Engineer: A glutamine on a helix sits at the heart of this site, touched by two loops of the starting nanobody. The target is a Paenibacillus hydrolase: MDKRNYYVSVQSKTIMQDQGDAAYELEIEATPEEIIKLKELFEDVEYAEELTFSRAHFPGIPYHHDKENDAYDIYLKNVYQTLYSLGTDETKKHIQTMNVLD

The nanobody, numbered sequentially along its chain, starts as: EVQLVESGGGLVQPGGSLRLSCAASGFPFRWALMSWVRQAPGKGLEWVATIVPIMDKADYVDSVKGRFTISRDNAKKSLYLQMNSLRAEDTAVYYCAKTNRPGSVSHIPYRGQGTLVTVSS

Predicted starting complex, target first:
């Protein structure tokens, strides 16, 4: 009763109950509470993307600094780890082959 | 520096139970993907269980499903493996591992010294 199938696009940060309406990458089984948490993780990624964009608007920065990129990598890893834990067997295998958790 | 120290192994009869513990330090434990792996005498490493951070969801090798439970306590920085209905084939050295690859033994940069579990009549 609690778990339902959802279809997820990491690129667009969308979570859909119907597979036929839009493009998706991964299928998961999740409770509504788990979907709420996944949405929060997508918000973390979006926040990190905004920080990267803000730094790009300061043309006086001559060298790279890793801290904001590290935050994006951490948050994106959290998303894929969570998708692994909720994923169907096919989703789990796919994530393992992508090396996104390395 | 990453440190992992396993404990709780011992001699137990078939059908018995043990609880393994792993004390962790030197890294942000709450974000870490943690696994138990084991090595039976004369064999290679076998993945046993993974607990994925954030939601603390677990995944298990088929041979232990329903018998073993992986868990963690972020406040104590500790990983656990509750092993029930033990069988002779569960005899192994059990290692706590910090890894980036769930469900796999292909890349384990950090593991402890191991704790021996012997299941024998």
């Amino acid at each position: 009763m609690d778990k339902r199938n959802y279809y997820v696009s990491v690129q667009s940060k969308t979570i859909m109950q119907d597979q036929g309406d839009a493009a998706y990458e991964l299928e998961i089984e999740a409770t509504p509470e788990e979907i709420i948490k996944l949405k929060e993780l997508f918000e973390d990624v979006e926040y990190a993307e905004e920080l990267t964009f803000s730094r790009a608007h300061f043309p006086g920065i001559p060298y790279h600094h890793d801290k904001e990129n590290d935050a994006y990598d951490i948050y994106l890893k959290n998303v894929y780890q969570t998708l692994y834990s909720l994923g169907t067997d096919e989703t789990k295998k796919h994530i393992q082959t992508m090396n996104v958790l390395d | 520096e990453v440190q992992l120290v396993e404990s709780g192994g011992g001699l137990v009869q078939p059908g018995g139970s043990l609880r393994l513990s792993c004390a962790a330090s030197g890294f942000p434990f709450r974000w870490a993907l943690m696994s138990w792996v084991r090595q039976a005498p004369g064999k290679g490493l076998e993945w046993v269980a993974t607990i994925v951070p954030i939601m603390d969801k677990a995944d298990y090798v088929d041979s232990v499903k329903g018998r073993f439970t992986i868990s963690r306590d972020n406040a104590k920085k500790s990983l656990y493996l509750q092993m029930n209905s033990l069988r002779a084939e569960d005899t192994a050295v059990y290692y706590c591992a910090k890894t980036n690859r769930p469900g796999s033994v292909s890349h384990i940069p950090y593991r402890g010294q191991g704790t021996l579990v012997t299941v024998s009549s």

Analyst: All the structures and binding outcomes here come from computation, not measurement.

Engineer: The first candidate carries Lys57Tyr, Asp59Gln and Gly103Ser. In the binder's CDR2, Lys57 forms a salt bridge with target Glu34, and Asp59 hydrogen-bonds to target Tyr84, which Gly103 in CDR3 grazes. What happens?

Analyst: Predicted affinity is lower, and no reliable pose emerges. Losing the salt bridge may matter, but the three effects cannot be separated.

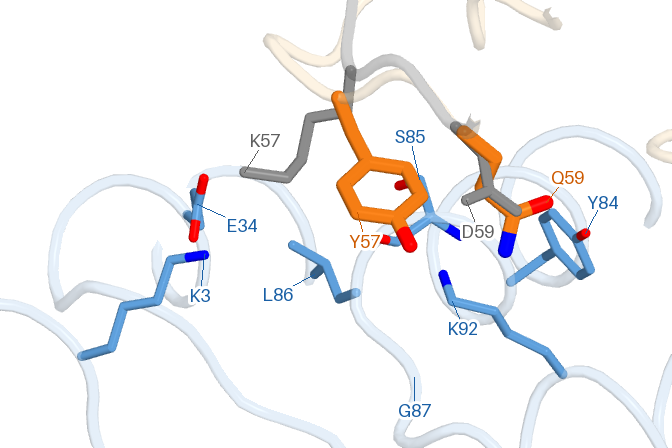
Lys57Tyr and Asp59Gln near target Glu34 and Tyr84, with old side chains gray, new ones orange and target residues blue. These views use one predicted model apiece and draw its polar contacts as dashes; the text counts only contacts that most of the models share.

Engineer: What about Ile54Leu alone? This CDR2 isoleucine rests against target Lys37, Leu41 and Asn78.

Analyst: It is inferior by the score, with its placement uncertain. The two side chains match in size, so shape probably matters here.

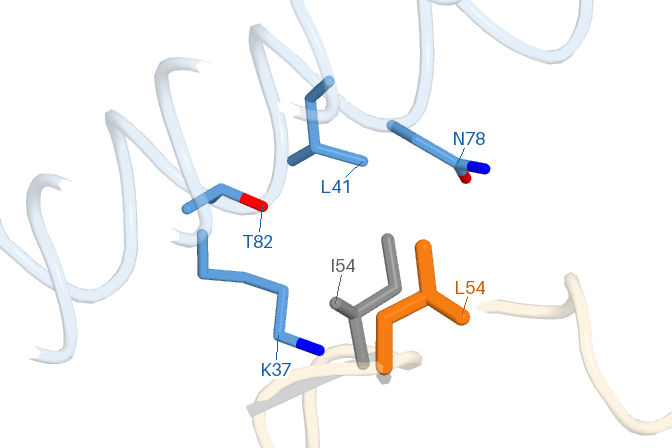
Ile54Leu beside target Lys37, Leu41 and Asn78.

Engineer: Take Ile54Asn, Lys57Leu and Pro102Phe. Pro102, in CDR3, touches target Tyr84 and Leu101 and makes a backbone hydrogen bond to target Gln96.

Analyst: The set is predicted to weaken binding, and its contacts are unclear. A less hydrophobic position 54, the lost charge or the added bulk could each contribute.

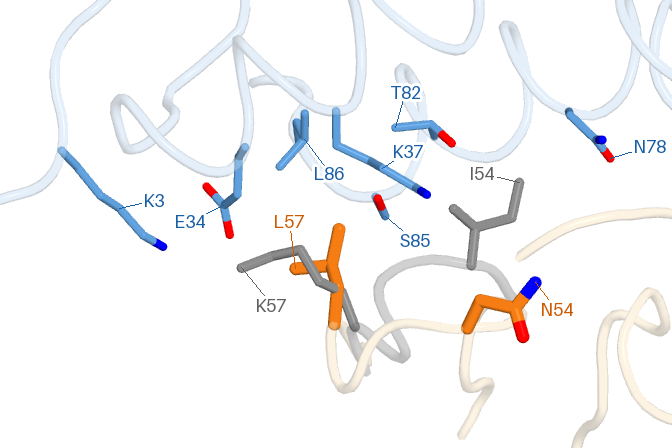
Lys57Leu and Ile54Asn near target Glu34, Lys37 and Asn78.

Engineer: And Val52Ile, Pro53Leu and Gly103Ala? In CDR2, Val52 lies against target Gln81, that central glutamine, plus Tyr84 and Ser85. Binder Pro53 also meets Gln81.

Analyst: They are predicted to destabilize the complex. There is no dependable structure, though replacing proline and glycine could reshape both loops.

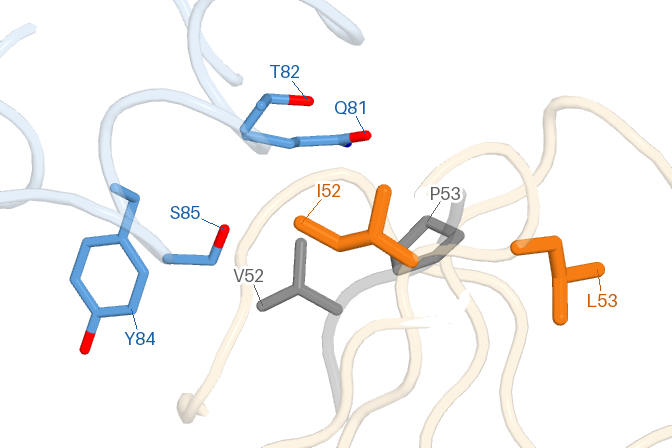
Val52Ile and Pro53Leu beside target Gln81, Tyr84 and Ser85.

Engineer: Pro53Asn, Ile54Met and Asp59Gly change residues touching target Gln81, Leu41 and Tyr84, respectively. How do they fare?

Analyst: Predicted affinity drops, and the pose is unresolved. Removing a proline while adding a glycine may loosen CDR2.

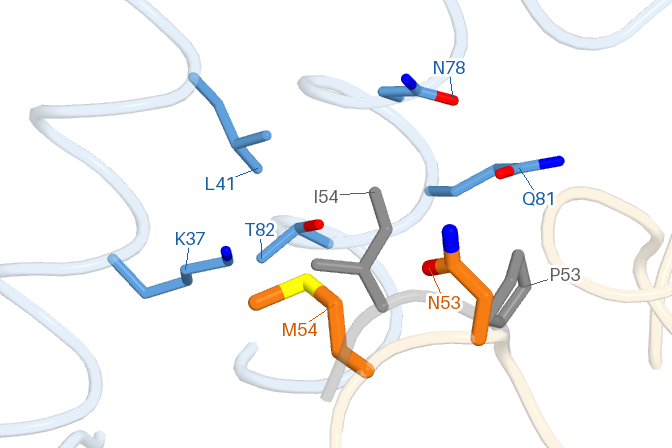
Ile54Met and Pro53Asn near target Leu41, Asn78 and Gln81.

Engineer: Consider Met55Asp with Arg101His. The binder's Met55 contacts target Glu34, Lys37, Thr82 and Leu86, while its Arg101 pairs with target Asp102.

Analyst: This candidate is inferior by the score, so the start remains the parent sequence. Without a trustworthy pose, I can only suspect repulsion from target Glu34 or a lost salt bridge.

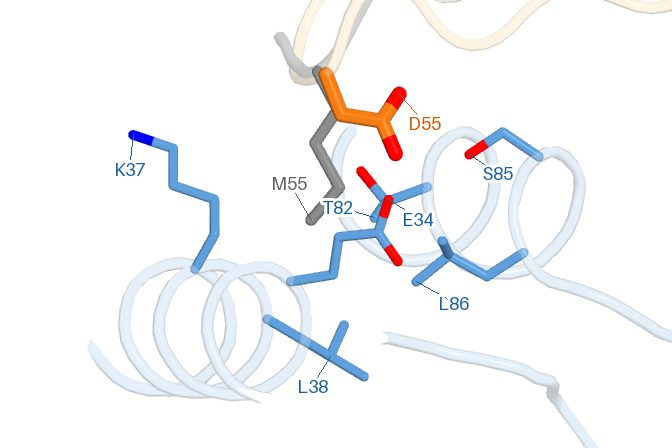
Met55Asp among target Glu34, Lys37, Thr82 and Leu86.

Engineer: What of Val52Asn, Ile54Val and His107Ala? The first two lie against the target's helices, while His107 in CDR3 has no lasting contact.

Analyst: Predicted affinity is much higher, and this becomes the parent sequence. Asn52 hydrogen-bonds to target Thr82, Ser85 and the Gln81 backbone. Val54 keeps target Leu41 and Asn78. Binder Asn100 gains contacts with target Lys77 and Gln81, and Arg101 bonds to the target's Gln96 backbone, although binder Pro53, Met55 and Asp59 each lose an interaction. An amide satisfying the helix's hydroxyl groups is a plausible reason, but no mutation is isolated.

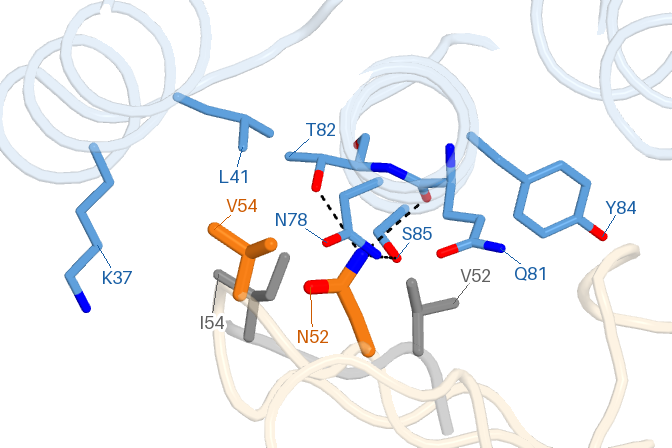
Val52Asn and Ile54Val near target Leu41, Gln81, Thr82 and Ser85.

Engineer: From that parent, how do Met55Ile and Ser104Asp do? Met55 now touches target Glu34, Lys37 and Thr82, and Ser104 in CDR3 brushes target Gln96.

Analyst: They are predicted to weaken binding greatly. No clear pose shows whether the branched side chain or the new charge is responsible.

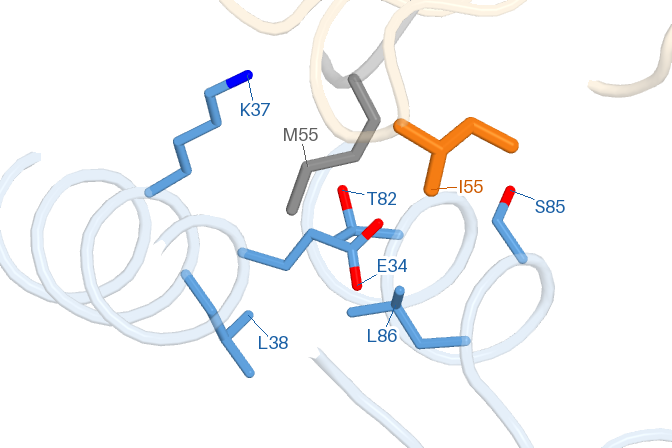
Met55Ile among target Glu34, Lys37 and Thr82.

Engineer: And Trp31Leu with Lys98Asn? Trp31 in CDR1 lies on target Ile74 and Tyr75, with a backbone hydrogen bond to target Asn78. Binder Lys98 makes no consistent contact.

Analyst: The pair is far inferior by the score and cannot be placed reliably. Leucine may cover too little surface, or Lys98 may support CDR3.

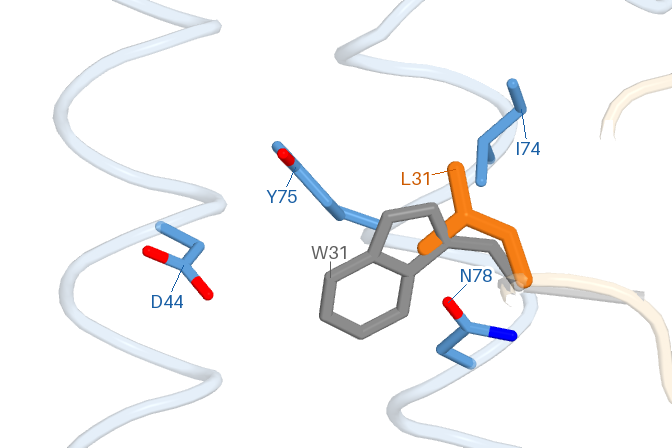
Trp31Leu beside target Ile74, Tyr75 and Asn78.

Engineer: Next come Leu33Tyr and Asp59Met. Leu33 in CDR1 meets target Gln81, and Asp59 now only skims target Tyr84, Ser85 and Lys92.

Analyst: Predicted affinity is far lower. Tyrosine might crowd the central helix, but the geometry is uncertain.

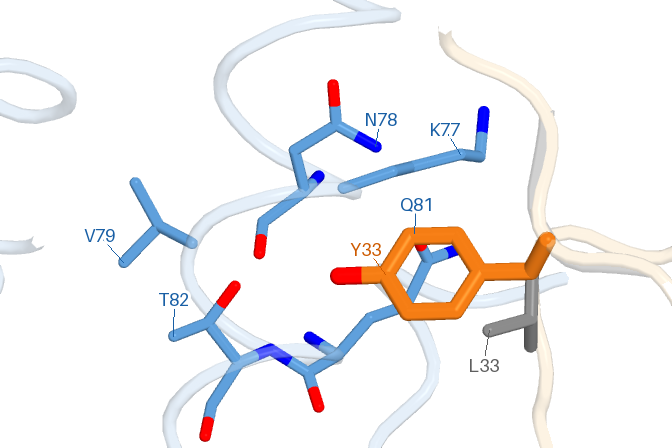
Leu33Tyr near target Asn78, Gln81 and Thr82.

Engineer: What about Asn52Leu, Asn100Met and Arg101Asn? Both asparagines hydrogen-bond to the target's central helix, and Arg101 engages target Asp102 and the backbone of Gln96 and Met98.

Analyst: Together they are predicted to destabilize the complex severely, leaving no convincing pose. Removing so much polar chemistry is a likely cause.

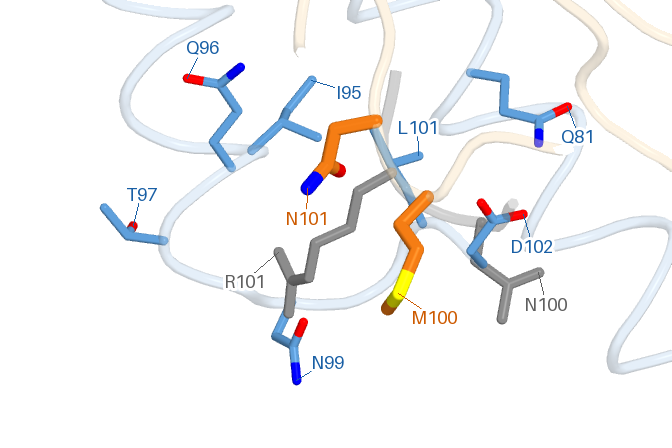
Arg101Asn and Asn100Met near target Gln81, Gln96 and Asp102.

Engineer: Suppose Met55Asp comes with Asp59Asn, changing the methionine beside target Glu34 and the aspartate near target Lys92.

Analyst: By the score, that is far inferior. The pose is undetermined, but both candidates containing Asp55 lose, consistent with a carboxylate being unwelcome near target Glu34.

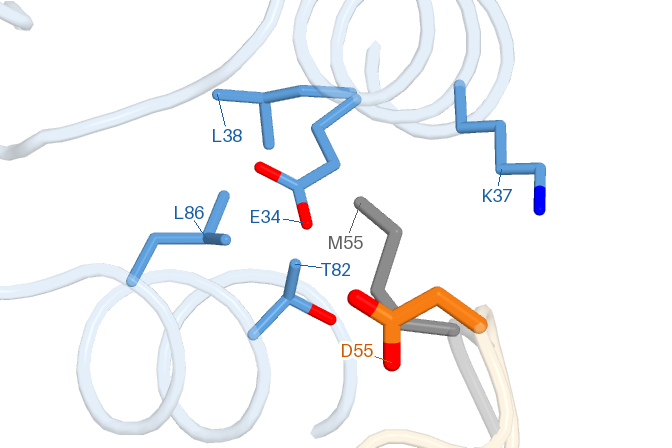
Met55Asp beside target Glu34, Lys37 and Thr82.

Engineer: How about Trp31Tyr and Asn52Trp? Trp31 covers target Ile74 and Tyr75, and Asn52 bonds to target Gln81, Thr82 and Ser85.

Analyst: Binding is predicted to weaken sharply. Tyr31 keeps the old contacts, but Trp52 rests on target Gln81 and Ser85 without hydrogen bonds. CDR3 loses bonds to target Gln96 and Met98 while gaining others to Lys77 and Asn99. That suggests position 52 is the problem, without proving it.

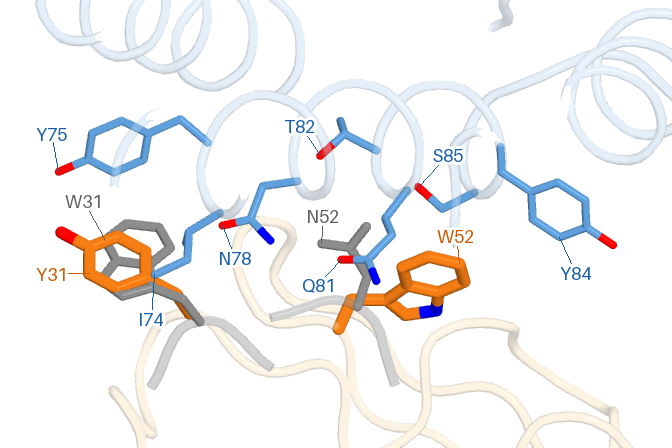
Trp31Tyr and Asn52Trp near target Ile74, Tyr75, Gln81 and Ser85.

Engineer: Take Pro28Gln, Asp59Glu and Pro102Arg. Pro28 in CDR1 has no regular partner, Asp59 sits at the rim, and Pro102 contacts target Tyr84 and Gln96.

Analyst: Predicted affinity falls steeply, with no credible pose to explain it. The prolines may help hold their loops in shape.

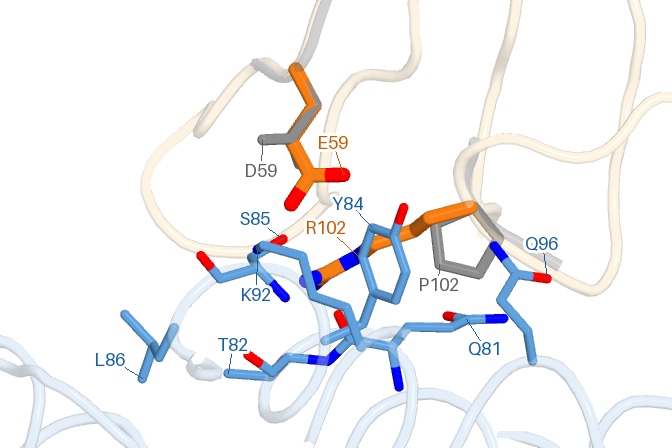
Pro102Arg and Asp59Glu near target Tyr84, Lys92 and Gln96.

Engineer: And Met55Ile with Pro109Asp? Met55 lies against target Glu34, Lys37 and Thr82, whereas Pro109 in CDR3 has no stable contact.

Analyst: This pair is predicted to strengthen binding, and both mutations enter the parent sequence. Ile55 trades target Glu34 for Leu86, a good hydrophobic match, and binder Arg101 gains hydrogen bonds to target Gln96 and the Ile95 backbone. Asp109 finds no steady partner. Since Met55Ile loses alongside Ser104Asp, the accompanying mutation matters: Asp104 may hurt, Asp109 may help indirectly, or both.

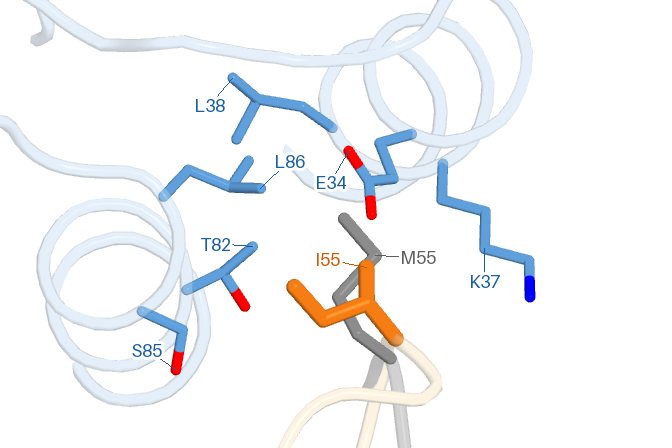
Met55Ile among target Lys37, Thr82 and Leu86.

Engineer: What does Val54Phe do alone? The valine touches target Leu41 and Asn78.

Analyst: It is superior by the score and is carried forward. Phe54 has the same partners, and its ring probably covers them more fully. Leucine's loss in the starting background suggests that hydrophobicity alone is not enough. Elsewhere, binder Asp59 gains a salt bridge to target Lys92, and Ile55 reaches target Glu34. Hydrogen bonds from binder Trp31 to target Asn78 and from Asn52 to the target's Gln81 backbone disappear, as does binder Asn100's contact with target Lys77.

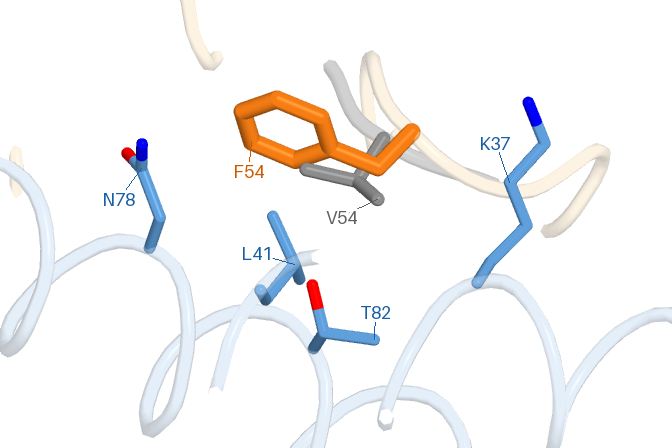
Val54Phe beside target Leu41 and Asn78.

Engineer: And Phe54Trp, enlarging the ring that lies on target Leu41 and Asn78?

Analyst: Predicted affinity is essentially unchanged, so Phe54 stays. Trp54 adds target Lys37, and binder Asn52 regains its bond to the Gln81 backbone. The patch apparently accommodates a larger ring without rewarding it.

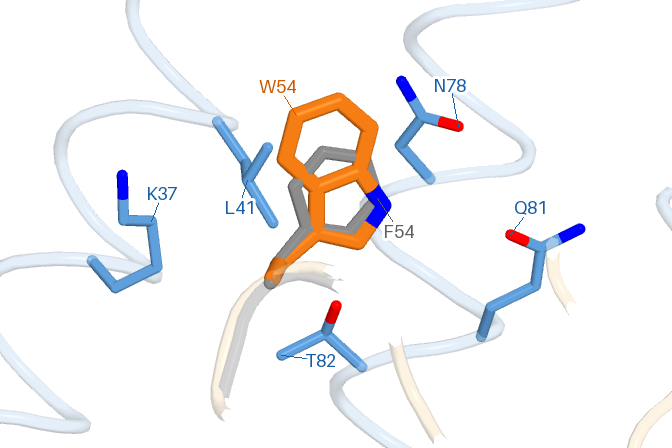
Phe54Trp beside target Lys37, Leu41 and Asn78.

Engineer: What about Pro102Trp? The proline sits against target Gln81 and Tyr84, and its backbone bonds to target Gln96.

Analyst: It is predicted to destabilize the complex greatly, and no settled pose remains. This mutation stands alone, so the position matters, probably because a compact, rigid residue fits where bulk cannot. The losing candidates with phenylalanine or arginine there are consistent with that.

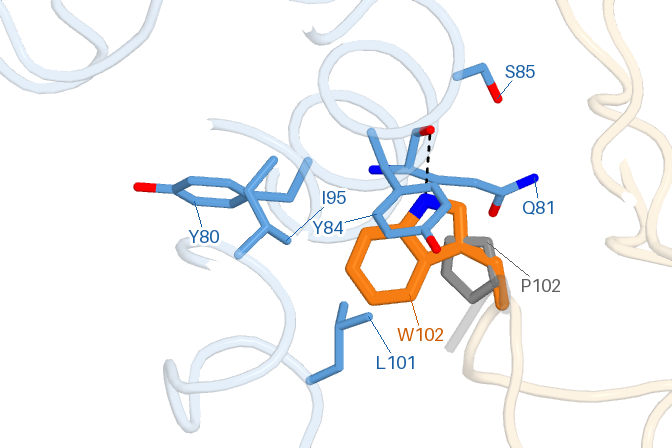
Pro102Trp near target Gln81, Tyr84 and Ile95.

Engineer: Which design is best overall?

Analyst: The one carrying Val52Asn, Ile54Phe, Met55Ile, His107Ala and Pro109Asp is far superior to the start by the score, and its interface is confidently predicted: EVQLVESGGGLVQPGGSLRLSCAASGFPFRWALMSWVRQAPGKGLEWVATINPFIDKADYVDSVKGRFTISRDNAKKSLYLQMNSLRAEDTAVYYCAKTNRPGSVSAIDYRGQGTLVTVSS

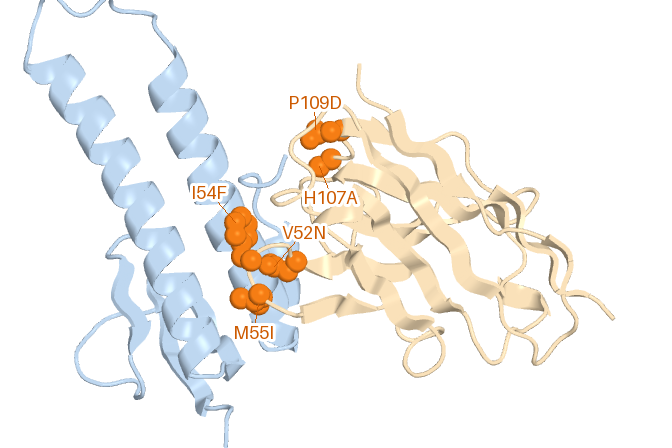
The final complex, with the target pale blue, the binder pale orange and side chains that differ from the start as orange spheres.

Engineer: So what does this target want from a binder?

Analyst: The predictions favor a small polar side chain at binder position 52, where asparagine bonds to target Thr82 and Ser85, with hydrophobic packing next to it. That means an aromatic ring at 54 over target Leu41 and Asn78, and a nonpolar residue such as isoleucine at 55 against target Thr82 and Leu86. In CDR3, they favor proline at 102 against target Gln81 and Tyr84, and arginine at 101 reaching target Asp102 and the nearby backbone. Binder Leu33 and Asn100 also hold target Gln81, while binder Lys57 and Asp59 pair with target Glu34 and Lys92.

They disfavor tryptophan at binder position 102 and, in the starting background, leucine at 54. Less certainly, because these mutations come in groups, they also disfavor large hydrophobic residues at 52, aspartate at 55 or 104, and removing the charge at 57 or 101.